# A nanobody against a Sinorhizobium BON domain protein

The target is a BON domain-containing protein from Sinorhizobium, possibly a single domain of it. The site is largely helical, with adjoining loops, and mixes hydrophobic side chains with serines and charged residues.

Target sequence: MILVTHDPSRQNCQGSDSASLIASVRCAIASEVPFDVTNLSYRVLGDSIVIEGNVVKRSDAELIHRIAEDIAGQGRVIMRVGGINH

Starting nanobody (VHH): QVQLVESGGGVVQAGGSLRLSCAASGSDISNYYMAWYRQAPGNVRRLVAAISSRNGNTNYEDSVRGRFTISRDNAENTVSLQMNSLKPEDTAIYYCNVLSVDYDTGSVYSSWGQGTQVTVSS

Backbone model:
């Protein structure tokens, strides 16, 4: 379990490589997928980004994964999504 | 395959301006996701600005909002970054990226430029 501090004055996009990676990946996904992704959450675990939430289709989860890997790097994306229908 | 070539980098005094250009060949990128990233030494590459393929909306990293403008020129098959009010912390290698999704196959096509150095002296 990762303990996350909630002090907004210490979480700025300019000073954190983790926040910059999340913003980069979130922007590309939100821009380019044709379905609602506002309920996904993003966090960093080591050198990887973890994407959590629910999607309707396996193909939607696969698309999110491919876009995220293009930005974050091959093997640096962990998908933890549920609710998948085929 | 899309080939990308960045240009327009250089050395500039703080408060100055530069315009970066990213010329695409191999395919028309007018409906692609288009983005500029930057990477300072010892840091990860991070988003500076992007244009959505779906609606053309722009997004900016907070530190550059109001100073930088991303734009595209479909006739020239280019994406540009106008950088005004430059600061030493803008010093980095700037990379152009384009991305297209084929929704029928789920394929993601992406291309990255080689980068262009921007150095802002105080």

All structures are modeled, and the effects on binding are computed estimates that no experiment has tested. Residues are numbered sequentially along each chain, not by an antibody scheme. Each design mutates the best nanobody so far, called the parent, and is compared with it.

## CDR1 and the middle of CDR3

The first design makes Y33→F in CDR1, where the tyrosine lies against target A28, S31 and E32. Predicted affinity is essentially unchanged, and the parent stays. Phenylalanine keeps these contacts and adds target C27, so the hydroxyl appears dispensable.

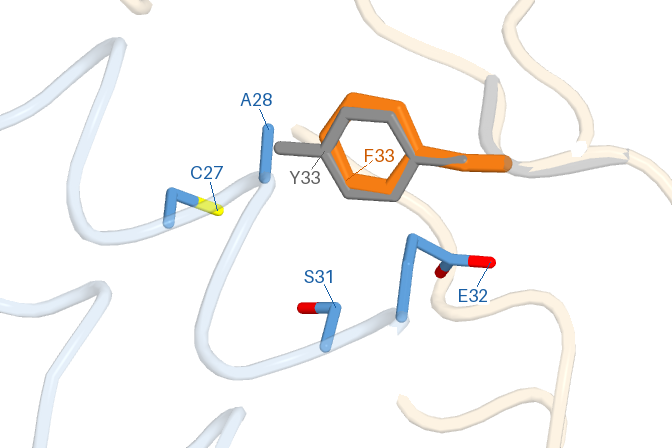
Y33→F beside target C27, A28, S31 and E32, with the old side chain gray, the new one orange and target residues blue. Dashes in these pictures mark polar contacts in a single prediction; a bond that most other predictions lack is treated as absent in the text.

In CDR3, Y103→G removes a side chain that hydrogen-bonds to the backbone of target E32 and touches P34 and L63. The design ranks about level with the parent and is not kept. Glycine makes no steady contact, and binder R54 loses touch with target E32. The contacts do not explain why these losses cost so little.

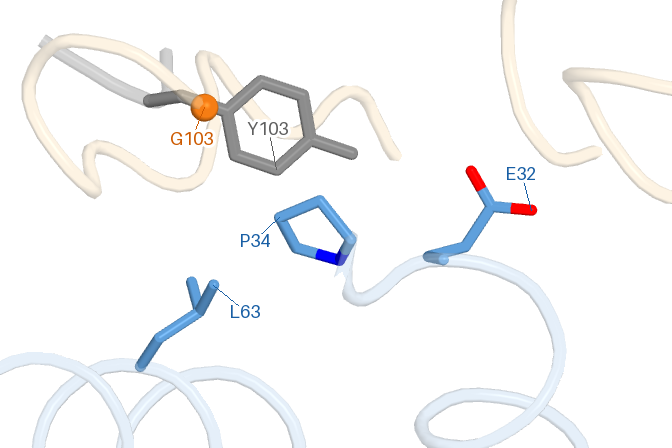
Y103→G with target E32, P34 and L63.

Y33→S replaces the ring resting on target A28, S31 and E32 with a small polar group. Predicted affinity decreases sharply. The model cannot place this nanobody reliably; given that phenylalanine is tolerated, the ring is probably what matters.

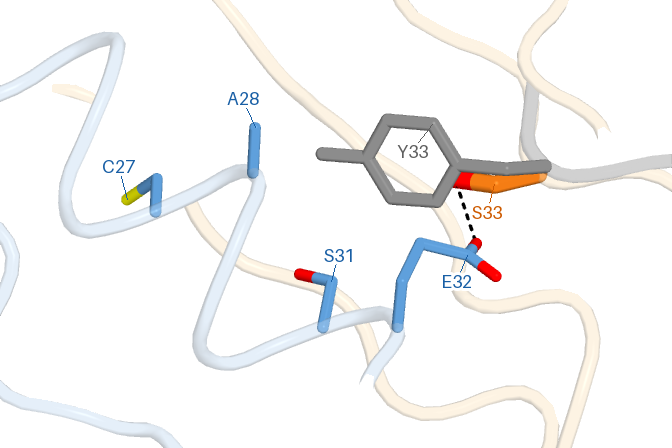
Y33→S with target C27, A28, S31 and E32.

G106→A adds a methyl group to a CDR3 residue whose backbone hydrogen-bonds to target R66. The mutation is predicted to stabilize the complex greatly, and this design becomes the parent. The backbone bond persists. Binder Y103 trades its bond to target E32 for one to D60 and contact with F35, while binder W112 gains a bond to target D70. Alanine may restrict the flexible loop to a favorable shape.

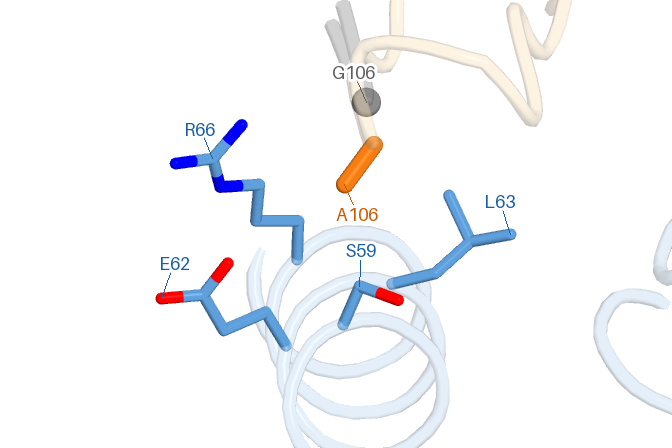
G106→A near target S59, E62, L63 and R66.

Y103→R alters a tyrosine that now touches target P34 and F35 and hydrogen-bonds to K57 and D60. This design ranks lower. Arginine retains only the P34 contact, and its positive charge may sit poorly near target K57.

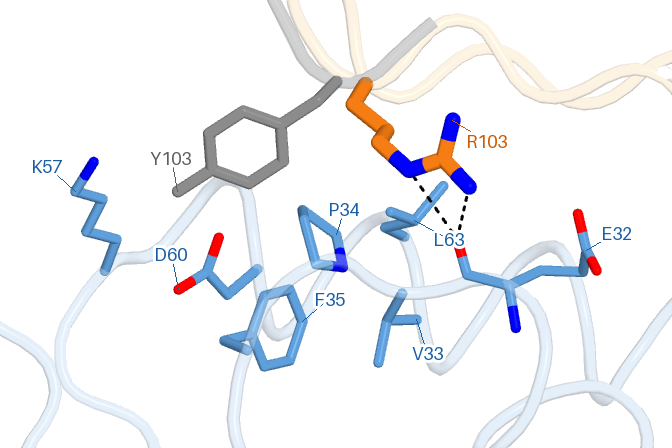
Y103→R among target P34, F35, K57 and D60.

A106→Y puts a large ring on the residue whose backbone bonds to target R66. Predicted affinity decreases, so alanine stays. The tyrosine keeps that bond, meets target S59 and L63, and hydrogen-bonds to D60. However, binder Y103 loses target F35 and D60, suggesting that the two tyrosines compete for one patch.

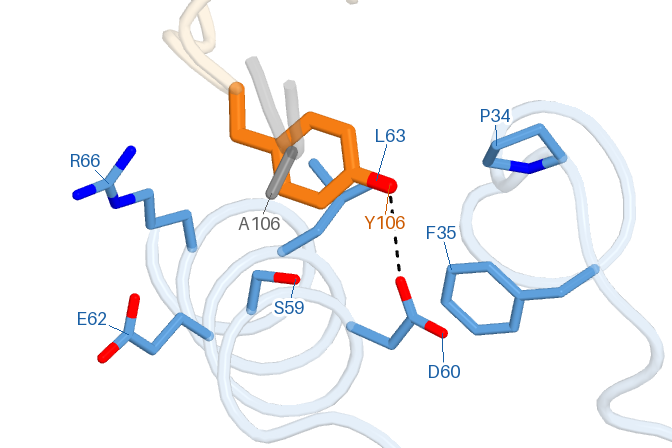
A106→Y with target S59, D60, L63 and R66.

## The surfaces around target D70 and S31

S107→D/S110→R introduces two charges into CDR3. Binder S107 only grazes target L63 and R66, whereas S110 hydrogen-bonds to target D70. The pair ranks far lower and yields no dependable binding geometry. Arginine near an aspartate looks attractive, but charge pairing also needs room, and neither mutation can be blamed separately.

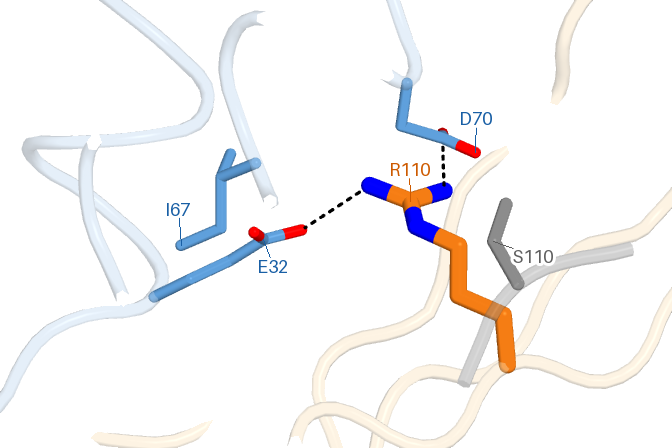
S110→R with target E32, I67 and D70.

In CDR2, S52→N lengthens a side chain that hydrogen-bonds to target S31. The change is predicted to destabilize the complex. Asparagine bonds to both the side chain and the backbone of S31, so the contacts alone do not account for the result.

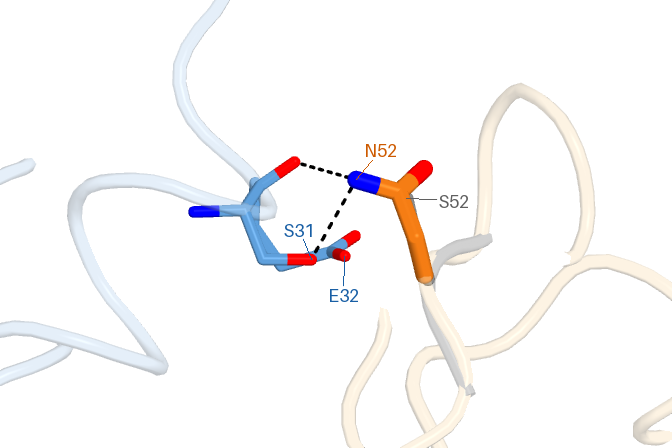
S52→N beside target S31 and E32.

N97→K/A106→Y changes a CDR3 asparagine that scarcely reaches target D70, along with the alanine whose backbone bonds to target R66. Predicted affinity increases, and both mutations pass into the new parent. K97 forms a salt bridge with D70, while Y106 again meets target S59, D60, L63 and R66. The nanobody shifts, bringing its Y33 against target C27, its Y37 against S24, and its R46 into a bond with the S16 backbone. Because A106→Y alone ranks lower against the same parent, the lysine appears to make the difference, probably through its salt bridge.

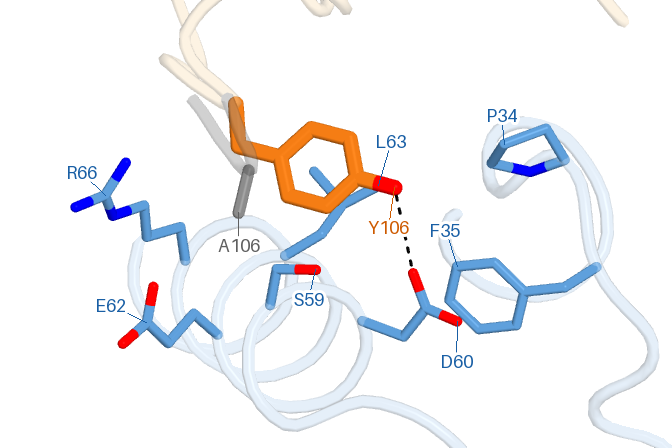
The A106→Y mutation of the pair, with target S59, D60, L63 and R66.

S53→N changes a CDR2 serine that hydrogen-bonds to target E32 through both backbone and side chain. The design ranks lower. Asparagine holds no lasting contact, perhaps because its bulk keeps the backbone from approaching the glutamate.

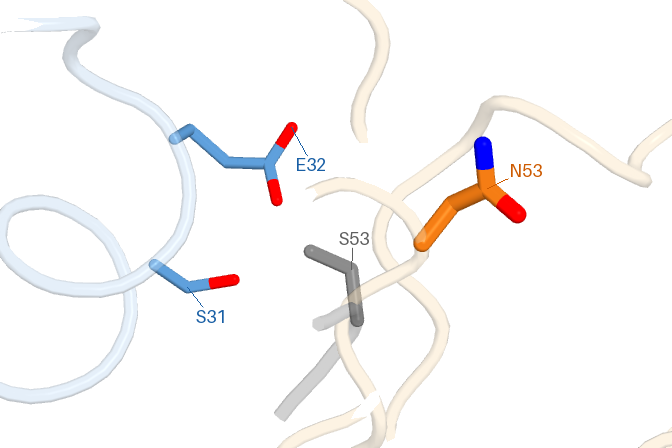
S53→N beside target S31 and E32.

L99→Q puts a polar amide in place of a CDR3 leucine lying against target D70. A large decrease in predicted affinity follows, and the model finds no convincing placement. The leucine may supply nonpolar packing that glutamine cannot replace.

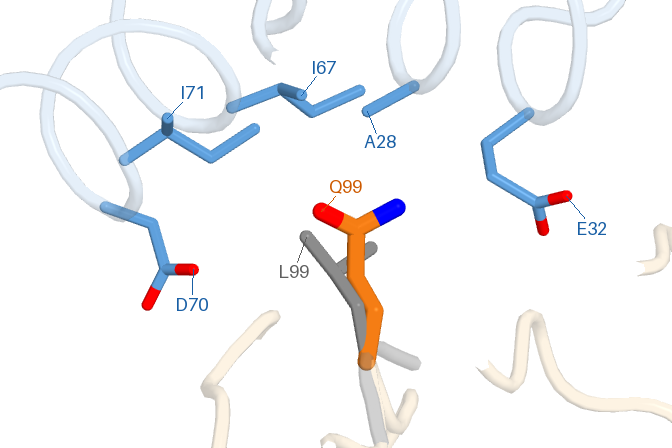
L99→Q overlaid on the parent's pose, with target A28, E32, I67, D70 and I71.

L99→H exchanges the same leucine, next to target D70, for a polar ring. It is predicted to destabilize the complex severely. Histidine contacts target E32 instead, and binder Y37, R46 and S52 lose interactions elsewhere. Both replacements point to a need for leucine's shape and hydrophobicity, despite the acidic neighbors.

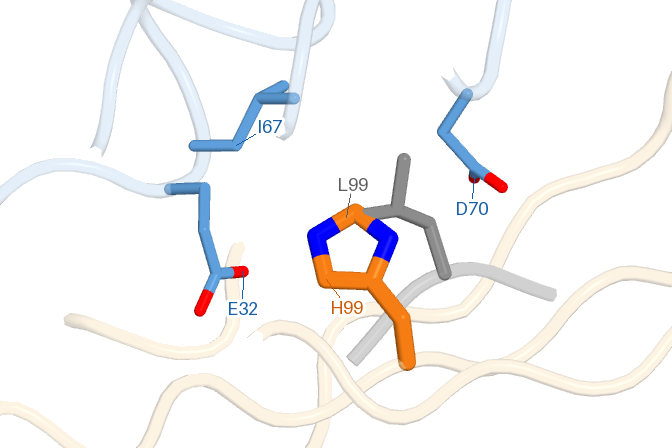
L99→H with target E32, I67 and D70.

## The target helix from S24 to E32 and its neighbors

Y33→W/K97→Y enlarges the ring covering target C27, A28, S31 and E32 and replaces the lysine paired with target D70. The design ranks far lower. Tryptophan misses S31, while Y97 hydrogen-bonds to D70 and touches target I71. Loss of the salt bridge, the larger ring, or both could be responsible.

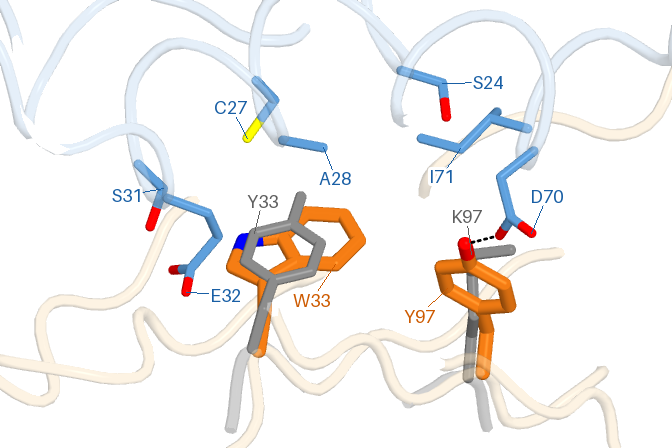
Y33→W/K97→Y with target C27, A28, S31, E32, D70 and I71.

Y33→F/Y106→G trims the hydroxyl from the ring over target C27, A28, S31 and E32, and removes the side chain contacting target S59, D60 and L63. Predicted affinity decreases. F33 preserves its contacts, but G106 keeps only the backbone bond to target R66. Since Y33→F is neutral in the starting nanobody, glycine is the likelier cause, although it is not isolated here.

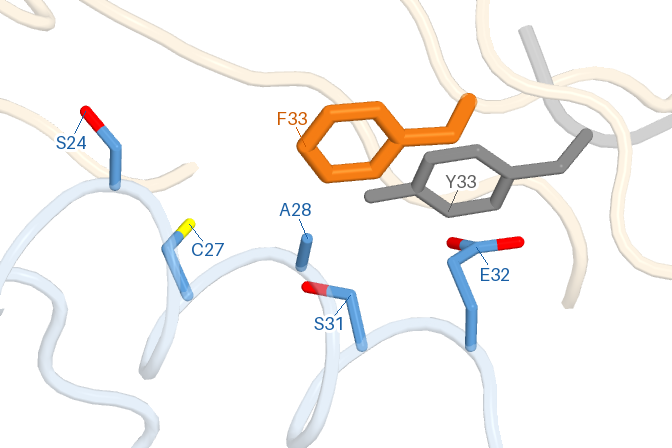
The Y33→F mutation of the pair, with target S24, C27, A28, S31 and E32.

S52→L swaps the hydroxyl bonded to target S31 for a branched hydrocarbon. The result ranks far below the parent. Leucine reaches target C13 and C27 in a shifted pose, where binder Y33 loses target C27 and S31. The new hydrophobic contacts seem to come at the expense of the existing fit.

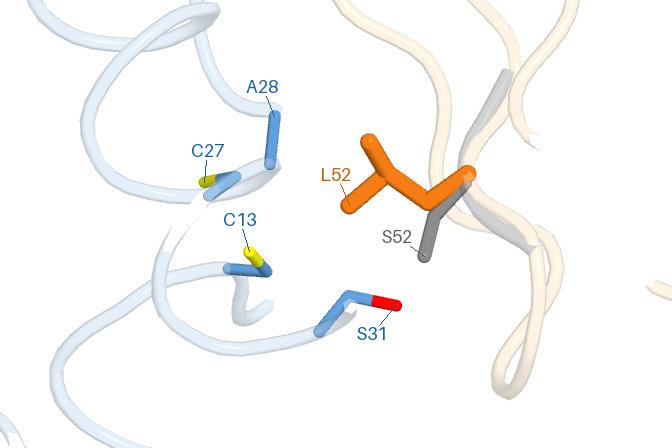
S52→L with target C13, C27, A28 and S31.

Y33→S/S52→H removes the ring spanning target C27, A28, S31 and E32 and places another at the serine bonded to S31. The combination is predicted to destabilize the complex greatly. The pose moves, with binder S33 bonding to target E32 and H52 lying against target S24, C27 and A28. A ring supplied from CDR2 apparently cannot stand in for the one in CDR1, though either mutation could be harmful.

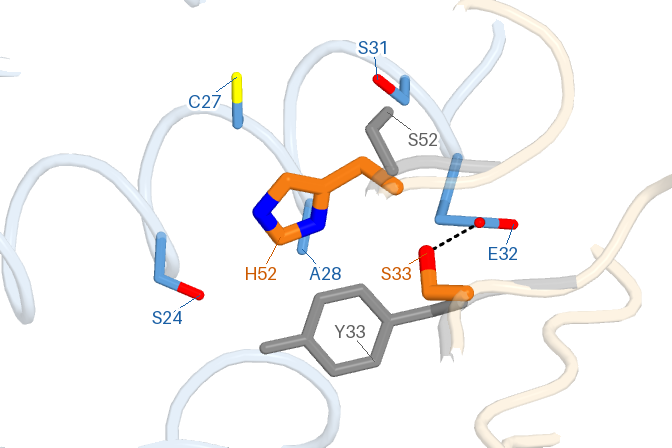
Y33→S/S52→H with target S24, C27, A28, S31 and E32.

S53→G strips the side chain from the serine whose hydroxyl and backbone both bond to target E32. Predicted affinity increases, making this design the parent. Glycine keeps the backbone bond, binder S52 now bonds to E32, and binder R54 contacts target V33 and bonds to its backbone. Together with the asparagine result, this suggests that less bulk lets CDR2 settle closer to the target.

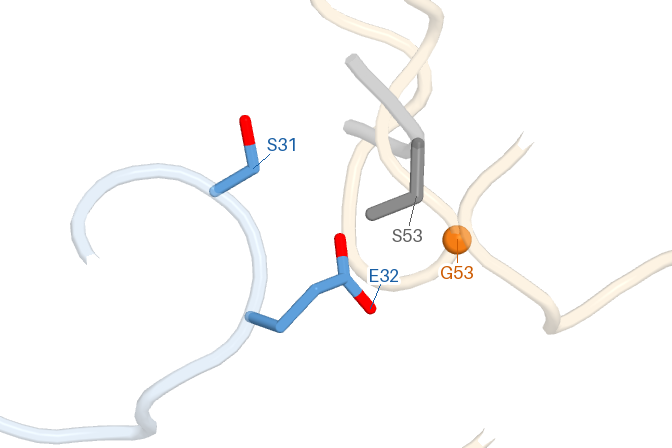
S53→G beside target S31 and E32.

K97→R/L99→P changes both the lysine paired with target D70 and the leucine resting against it. Predicted affinity falls steeply, and the parent is retained. No reliable arrangement of the complex emerges. Proline could distort the CDR3 backbone, but the effect of arginine cannot be separated from it.

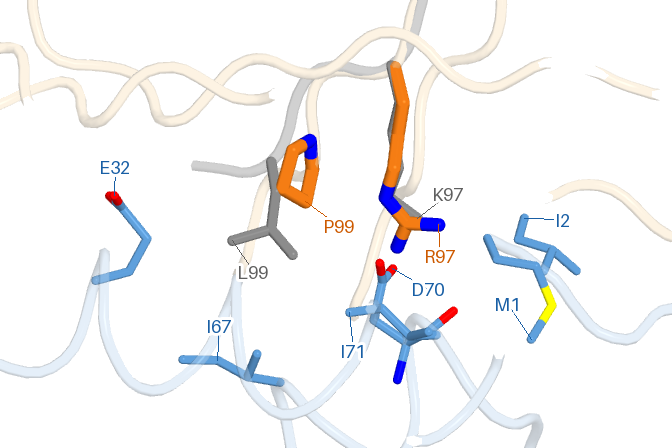
K97→R/L99→P overlaid on the parent's pose, with target E32, I67, D70 and I71.

## The interface as a whole

The best design carries S53→G/N97→K/G106→Y, with position 106 reached by way of alanine. It ranks far higher than the starting nanobody, and its interface is modeled with confidence.

Final sequence: QVQLVESGGGVVQAGGSLRLSCAASGSDISNYYMAWYRQAPGNVRRLVAAISGRNGNTNYEDSVRGRFTISRDNAENTVSLQMNSLKPEDTAIYYCKVLSVDYDTYSVYSSWGQGTQVTVSS

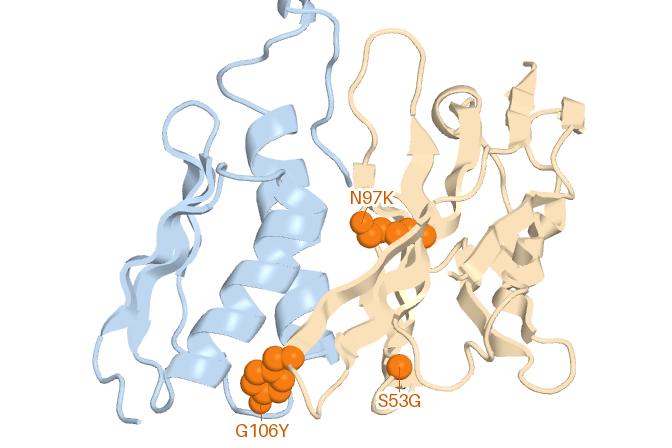
The final complex, with the target pale blue, the binder pale orange and side chains that differ from the start as orange spheres.

Over target C27 to E32, the predictions favor a tyrosine or phenylalanine at binder position 33. Beside it they favor a compact CDR2, with serine at 52 and glycine at 53 hydrogen-bonding to target E32. Framework residues Y37, V44, R46 and L47 extend the interface, although no design tests their importance.

At target D70, the predictions favor lysine at binder position 97 for a salt bridge and leucine at 99 for packing, with S110 adding a hydrogen bond. Binder position 106 bonds through its backbone to target R66 and appears to benefit from a side chain: alanine outranks glycine, while tyrosine is favored only in company with K97. Position 103 is less clear, tolerating glycine in one parent but not arginine in another.

The changes to avoid in the binder are loss of the ring at 33, larger residues at 52 or 53, and polar replacements at 99. Extra contacts at the mutated residue are a poor guide to predicted affinity, because they can come at the cost of those its neighbors make.